Designing a nanobody against a Sulfitobacter bleomycin resistance protein

A tryptophan in a loop is the most distinctive residue of this site on the Sulfitobacter bleomycin resistance protein. Nearby lie strands bearing hydrophobic and basic side chains. All structures and binding outcomes here are computed, not measured.

Target: MTANLPSRDFQRTCDFYALLGFNVIYRDTSWLILARGTLELEFFHHPDLKPEDSWFSACIRVDDLDGLRAKWAALNLPDDPMGRPRSLTMIDDGGPIRFFALIDRDGSLLRCMGNEGT

Starting nanobody: QVQLQESGGGLVQAGGSLRLSCAASGRIYYLNTIGWFRQAPGKEREFVAAIGMLRDKTKYVDSVKGRFTISRDNSKNTVYLEMNSLKPEDTAVYYCGAAYEIPDDVVTARQYDYWGQGTQVTVSS

Predicted starting complex, target first:
Amino acid sequence: MTANLPSRDFQRTCDFYALLGFNVIYRDTSWLILARGTLELEFFHHPDLKPEDSWFSACIRVDDLDGLRAKWAALNLPDDPMGRPRSLTMIDDGGPIRFFALIDRDGSLLRCMGNEGT
Amino acid sequence: QVQLQESGGGLVQAGGSLRLSCAASGRIYYLNTIGWFRQAPGKEREFVAAIGMLRDKTKYVDSVKGRFTISRDNSKNTVYLEMNSLKPEDTAVYYCGAAYEIPDDVVTARQYDYWGQGTQVTVSS
């Protein structure tokens, strides 16, 4: 199953993810694909979505997890009312895996994890 | 590999209360959602409630709203279902399910990757 995320408004999605370094590589009335290097995110149009009712999520794997977190934390991103812990908090409670999460403007959770061995 | 263990079921009179627990172990840091489902004899497994493990959100089936409360204790890696004002129609085996990702619908059992063995709740009239 391909992970597709909802977007109430593709332009708002483009604007938010542009802050994170994503660029548009495909867009029509029904589909949007954004990319940042090797990372790709796909979106479908969902104008009636209520972000507080969304359970959508995706996992992003990166080589330099700490570097990515630091770049995004240096931005003045909009506040995230739903994240627990708050967006960009590194979660490392003694397990084998470290990650942070980010919640986008449509309520979708991005789980950001290092590649195996990082 | 996630293991789930339900507990707290039992026999209770109508109007009574029970608290179910779903203890999670293993690679639990990947979990996005834990949900409770129930299955009465001769019926399909039905959604009861779900809680986000990385988001501040819950969802309930309409028939339990106001009576059941789902909560979590991250220090114990446990999700609870507090059931109040129980009715005979709440009688079922209650299962907890856990999901790494929920692409579109938290109420659909097929979306959940891991399941416990279930705990029986019986509500006498």

Numbering is sequential along each chain, not by an antibody scheme. Replaced residues always belong to the binder, and their contact partners to the target. Each mutant is compared with the working design, the best so far.

The first mutant combines N32H, K57D, I102P and P103Q. Asn32 hydrogen-bonds to Ser57, Lys57 and Ile102 lie near Trp55, and Pro103 meets Met1. Predicted affinity decreases sharply, and no reliable pose emerges. The binder's new Asp57 may be repelled by the target's Glu52 and Asp53.

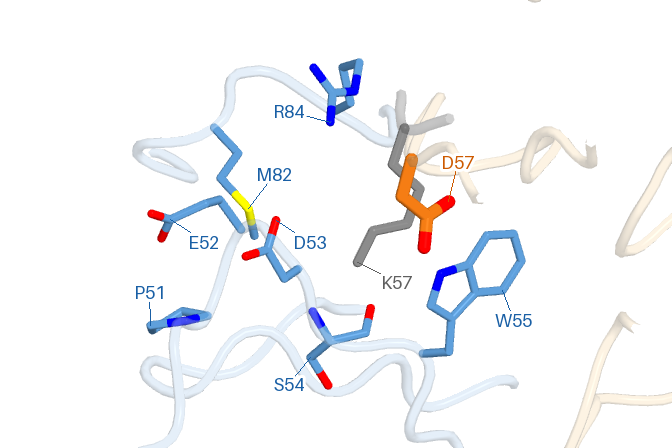
K57D near target Glu52, Asp53 and Trp55, with the old side chain gray, the new one orange and target residues blue. Here and below, any dashes link polar atoms that lie close in one sampled model; some don't hold up in repeat predictions, and the text doesn't count them.

Next come Y29F, L31I, D56R and E101D. Tyr29 hydrogen-bonds to Asp93, Leu31 grazes Arg111, and Asp56 and Glu101 form salt bridges with Arg84 and Arg111, respectively. The modelled interaction gets weaker, with the pose uncertain. Placing arginine opposite the target's Arg84 is one plausible cost.

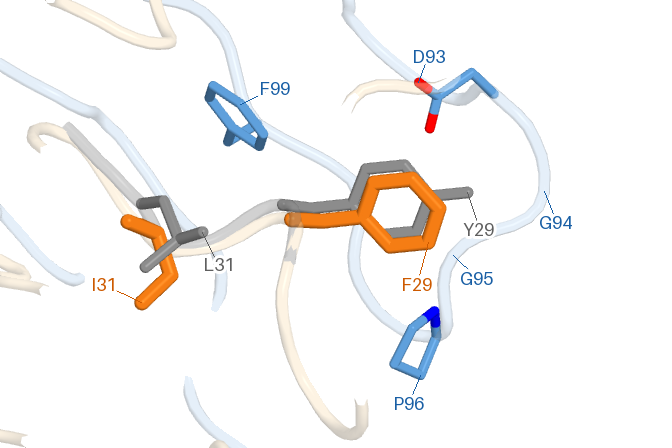
Y29F and L31I with target Asp93, Pro96 and Phe99.

D56S, T58G, E101K and V106S alter the same acidic pair, along with Thr58 and Val106 beside the target's Trp55. This mutant is predicted to destabilize the complex. Its placement is unresolved, but neither replacement for an acid can pair with arginine.

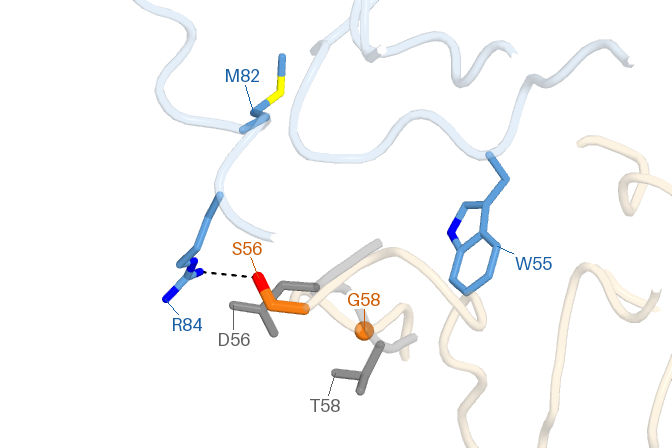
D56S and T58G with target Trp55, Met82 and Arg84.

In N32W, K57V, K59W and D104L, the outgoing Asn32 bonds to Ser57, both lysines rest against Trp55, and Asp104 brushes Phe56. Predicted affinity decreases greatly. No dependable pose results, and the added tryptophans may be too bulky.

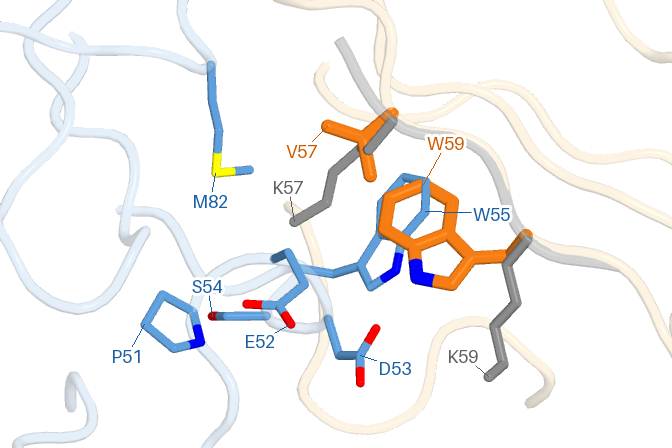
K57V and K59W, overlaid on the earlier pose, near target Ser54 and Trp55.

Y30W and K57I replace a tyrosine lying against Ile97 and a lysine that contacts Trp55 and the Ser54 backbone. The modelled interaction gets stronger, making this the working design. Trp30 extends to Phe99 and Met113 and hydrogen-bonds to Asp93, while Ile57 meets Glu52 and Trp55. Greater nonpolar coverage probably helps, though the credit is shared.

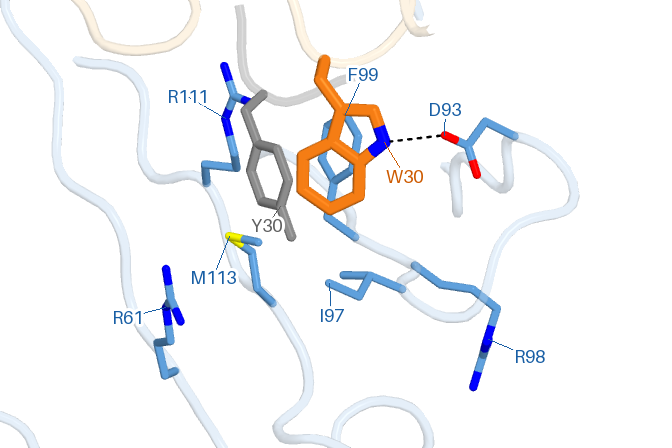
Y30W with target Asp93, Ile97, Phe99 and Met113.

N32D and R55K follow. Asn32 now bonds to Arg111, while the binder's Arg55 lies along Trp55, Ile103 and Leu109 and bonds to the backbone of Ser54 through Phe56 and Gly107. Predicted affinity is essentially unchanged, so neither is kept. Asp32 loses the bond, and Lys55 trades some contacts for Met82 and the Pro51 backbone.

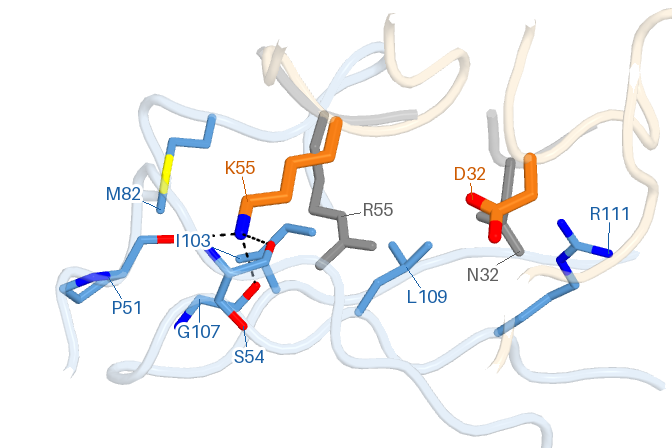
R55K and N32D with target Ser54, Ile103, Gly107 and Arg111.

R27H, I57P, I102L and P103K change Arg27, salt-bridged to Asp93, and binder residues bordering Trp55. The set is predicted to destabilize the complex and leaves the pose in doubt. Histidine, shorter and mostly neutral, probably cannot sustain the salt bridge.

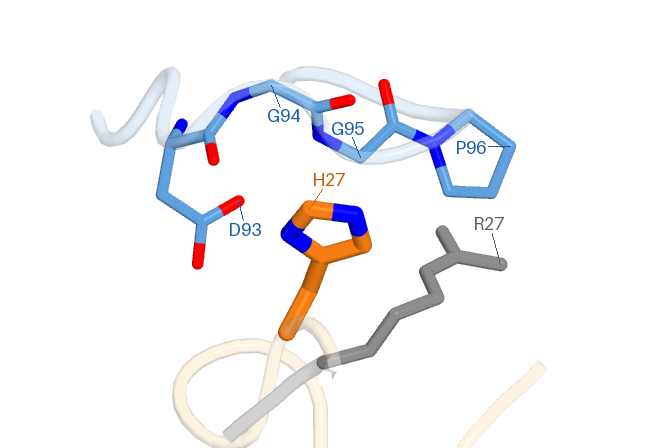
R27H beside the target loop from Asp93 to Pro96.

With G52L, K59I, Y100F and P103A, the old Tyr100 bonds through its backbone to Arg111, Lys59 contacts Trp55, and Gly52 and Pro103 skim that ring. The modelled interaction gets much weaker. Without a trustworthy pose, the cause is unclear.

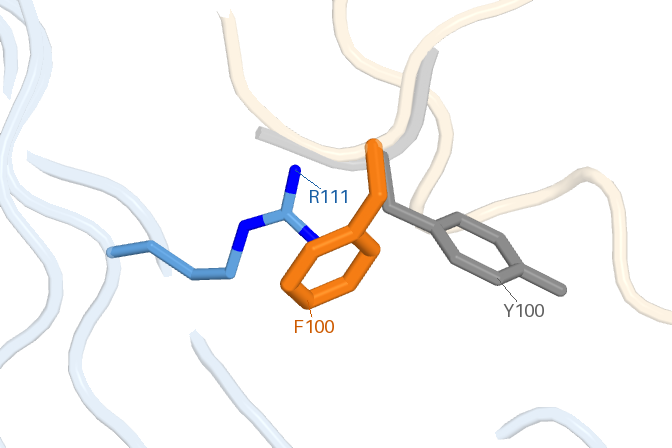
Y100F, overlaid on the earlier pose, with target Arg111.

Consider W30P, I102M, P103G and V106P. Trp30 covers Ile97, Phe99 and Met113, while the others, all in CDR3, flank the target's Trp55. Predicted affinity increases, and all four are carried forward. Pro30 gives up Asp93 and Ile97 but keeps Phe99, Met113 and the backbone bond to Arg111. Met102 and Pro106 still contact Trp55. The contacts do not explain the gain, which may reflect loop shape.

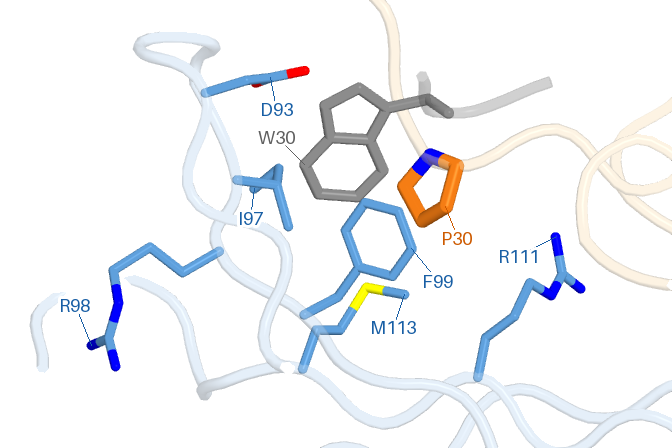
W30P with target Phe99, Arg111 and Met113.

R55K returns alongside D104E. The arginine bonds to the target backbone around Ser54 and Gly107, and Asp104 leans against Phe56. The pair is predicted to stabilize the complex and joins the working design. Lys55 bonds to the Pro51, Ser54 and Gly107 backbones. Glu104 reaches His46 and pairs its backbone with Trp55, while Met102 pairs likewise with Ser57. Since R55K brought no net gain in its earlier combination, the longer acid may be responsible, though it is not tested alone.

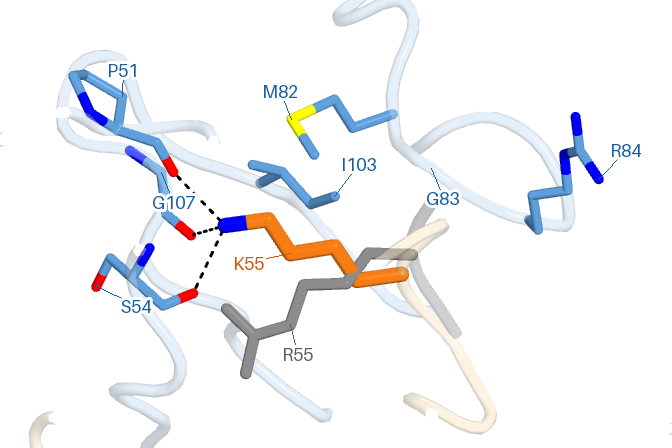
R55K with target Pro51, Ser54, Met82 and Gly107.

I28Q and G103L replace Ile28, which grazes Pro96, and Gly103, now backbone-paired with Phe56. The modelled interaction holds about steady, and the working design stays. Leu103 loses that pairing and Glu101 loses contacts with Ala58 and Cys59, so these appear dispensable here.

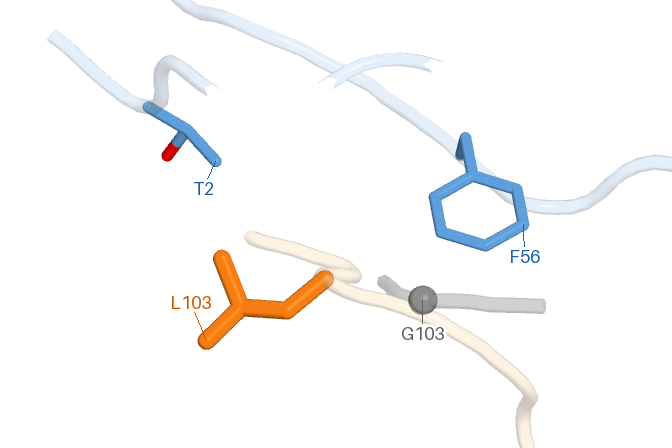
G103L with target Thr2 and Phe56.

The next mutant carries P30I, N32D, T33A and G52S. Pro30 sits against Phe99 and Met113, Asn32 bonds to Ser57, and Thr33 and Gly52 adjoin Trp55. Predicted affinity decreases. Ile30 loses Met113, and the unchanged Glu101 loses its bonds to Ser57 and Arg111. Asp32, itself bonded to Ser57, may displace the like-charged glutamate.

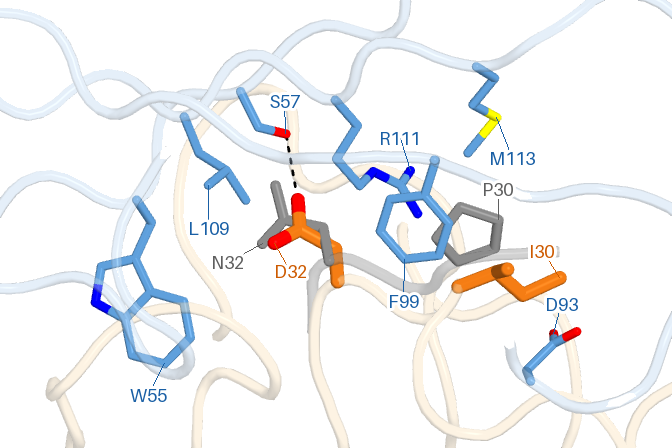
P30I and N32D with target Ser57, Phe99, Arg111 and Met113.

R27K and I57K put lysines where Arg27 contacts Pro96 and Ile57 contacts Asp53 and Trp55. Together they are predicted to destabilize the complex. Lys27 retreats from Pro96, and the binder's Lys55 loses its bond to Pro51. Lys57 keeps its neighbours and adds a bond to the Glu52 backbone, so an extra hydrogen bond guarantees nothing.

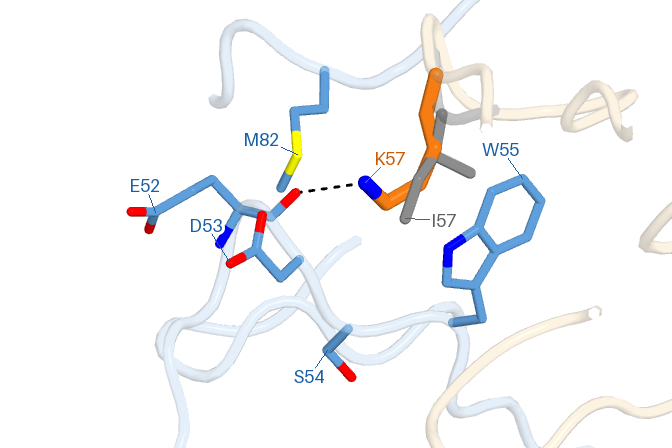
I57K with target Glu52, Asp53 and Trp55.

Now take I28T, T33V, I51Y and Y100L. Ile28 skims Pro96, Thr33 and, more faintly, Ile51 touch Trp55, and the Tyr100 backbone bonds to Arg111. The modelled interaction gets stronger, and this becomes the working design. The replaced positions keep similar contacts, while the binder's Leu54 gains Ile91 and its Leu54 and Asp56 lose backbone bonds to Arg84 and Met82. Valine may suit the tryptophan ring better than polar threonine, but no replacement is isolated.

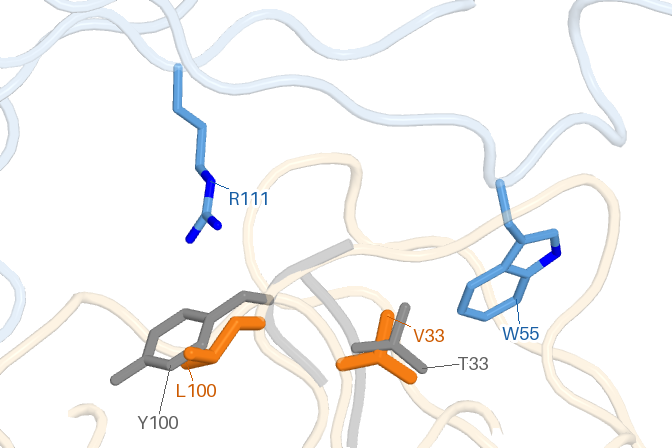
Y100L and T33V with target Trp55 and Arg111.

T28H, L31W, E101M and E104I alter the lightly engaged Thr28 and Leu31, plus Glu101, bonded to Ser57 and Arg111, and Glu104, bonded to His46. Predicted affinity decreases steeply. His28 gains contacts from Asp93 to Pro96, but Met101 retains only Ala58 and Ile104 only Phe56. Losing the glutamates' polar bonds likely outweighs that gain.

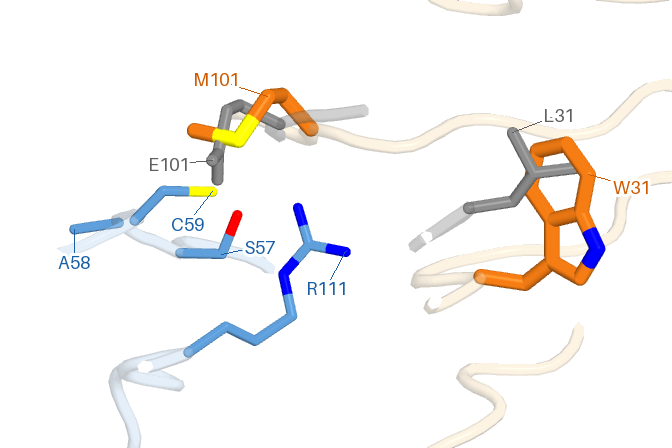
E101M and L31W with target Ser57, Ala58 and Arg111.

K55F, K59N, M102L and D105M replace Lys55, bonded to the Ser54 and Gly107 backbones, and residues around the target's Trp55. The modelled interaction gets far weaker, with no convincing pose. A phenylalanine side chain cannot donate lysine's hydrogen bonds, which may contribute.

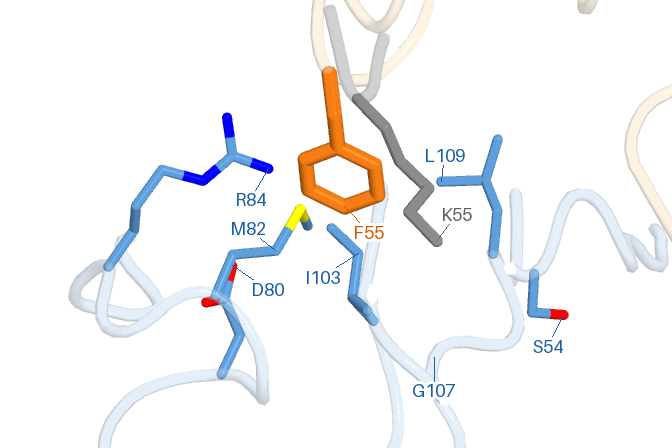
K55F, overlaid on the earlier pose, with target Ser54, Ile103 and Gly107.

R27K, K55L, M102L and P106S revisit that lysine, along with Arg27, again salt-bridged to Asp93, and Met102 and Pro106 against Trp55. They are predicted to destabilize the complex severely. Lys27 has no lasting contact, and Leu55 touches Ile103 and Leu109 without hydrogen bonding. Leu102 and Ser106 keep their partners, so suspicion falls mainly on binder positions 27 and 55.

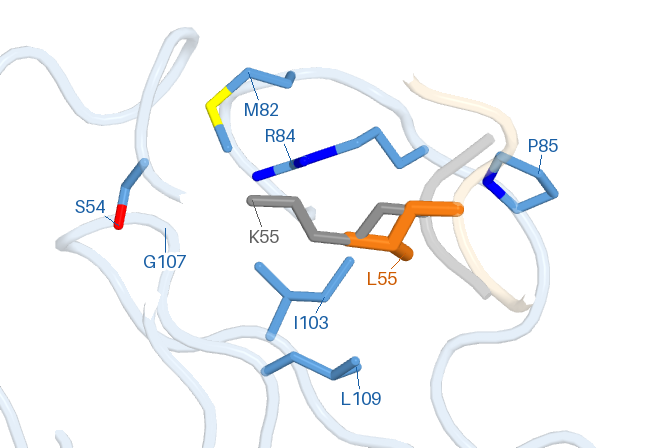
K55L with target Ser54, Ile103, Gly107 and Leu109.

The best design overall is the mutant that introduces I28T, T33V, I51Y and Y100L. It inherits Pro30, Lys55, Ile57, Met102, Gly103, Glu104 and Pro106. Its predicted affinity is far above that of the start, and its interface is modelled with confidence.

Final nanobody: QVQLQESGGGLVQAGGSLRLSCAASGRTYPLNVIGWFRQAPGKEREFVAAYGMLKDITKYVDSVKGRFTISRDNSKNTVYLEMNSLKPEDTAVYYCGAALEMGEDPVTARQYDYWGQGTQVTVSS

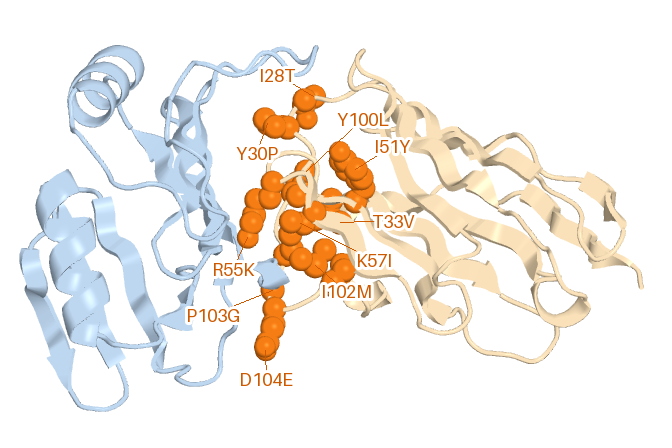
The final complex, with the target pale blue, the binder pale orange and side chains that differ from the start as orange spheres.

The predictions favor a binder that surrounds the target's Trp55 with largely nonpolar side chains, here Val33, Ile57, Met102 and Pro106. Binder Pro30 and Leu54 cover the hydrophobic surface around target Phe99, and the CDR3 backbone pairs with the target from Trp55 to Ser57.

They also favor specific polar partners: binder Glu101 for target Ser57 and Arg111, Glu104 for His46, Arg27 for Asp93, and lysine or arginine at binder position 55 for the backbone at Ser54 and Gly107. They argue against hydrophobic replacements at 55, shortening or removing the acid at 101, and giving up Arg27. Because replacements always come in groups, each of these preferences remains an inference.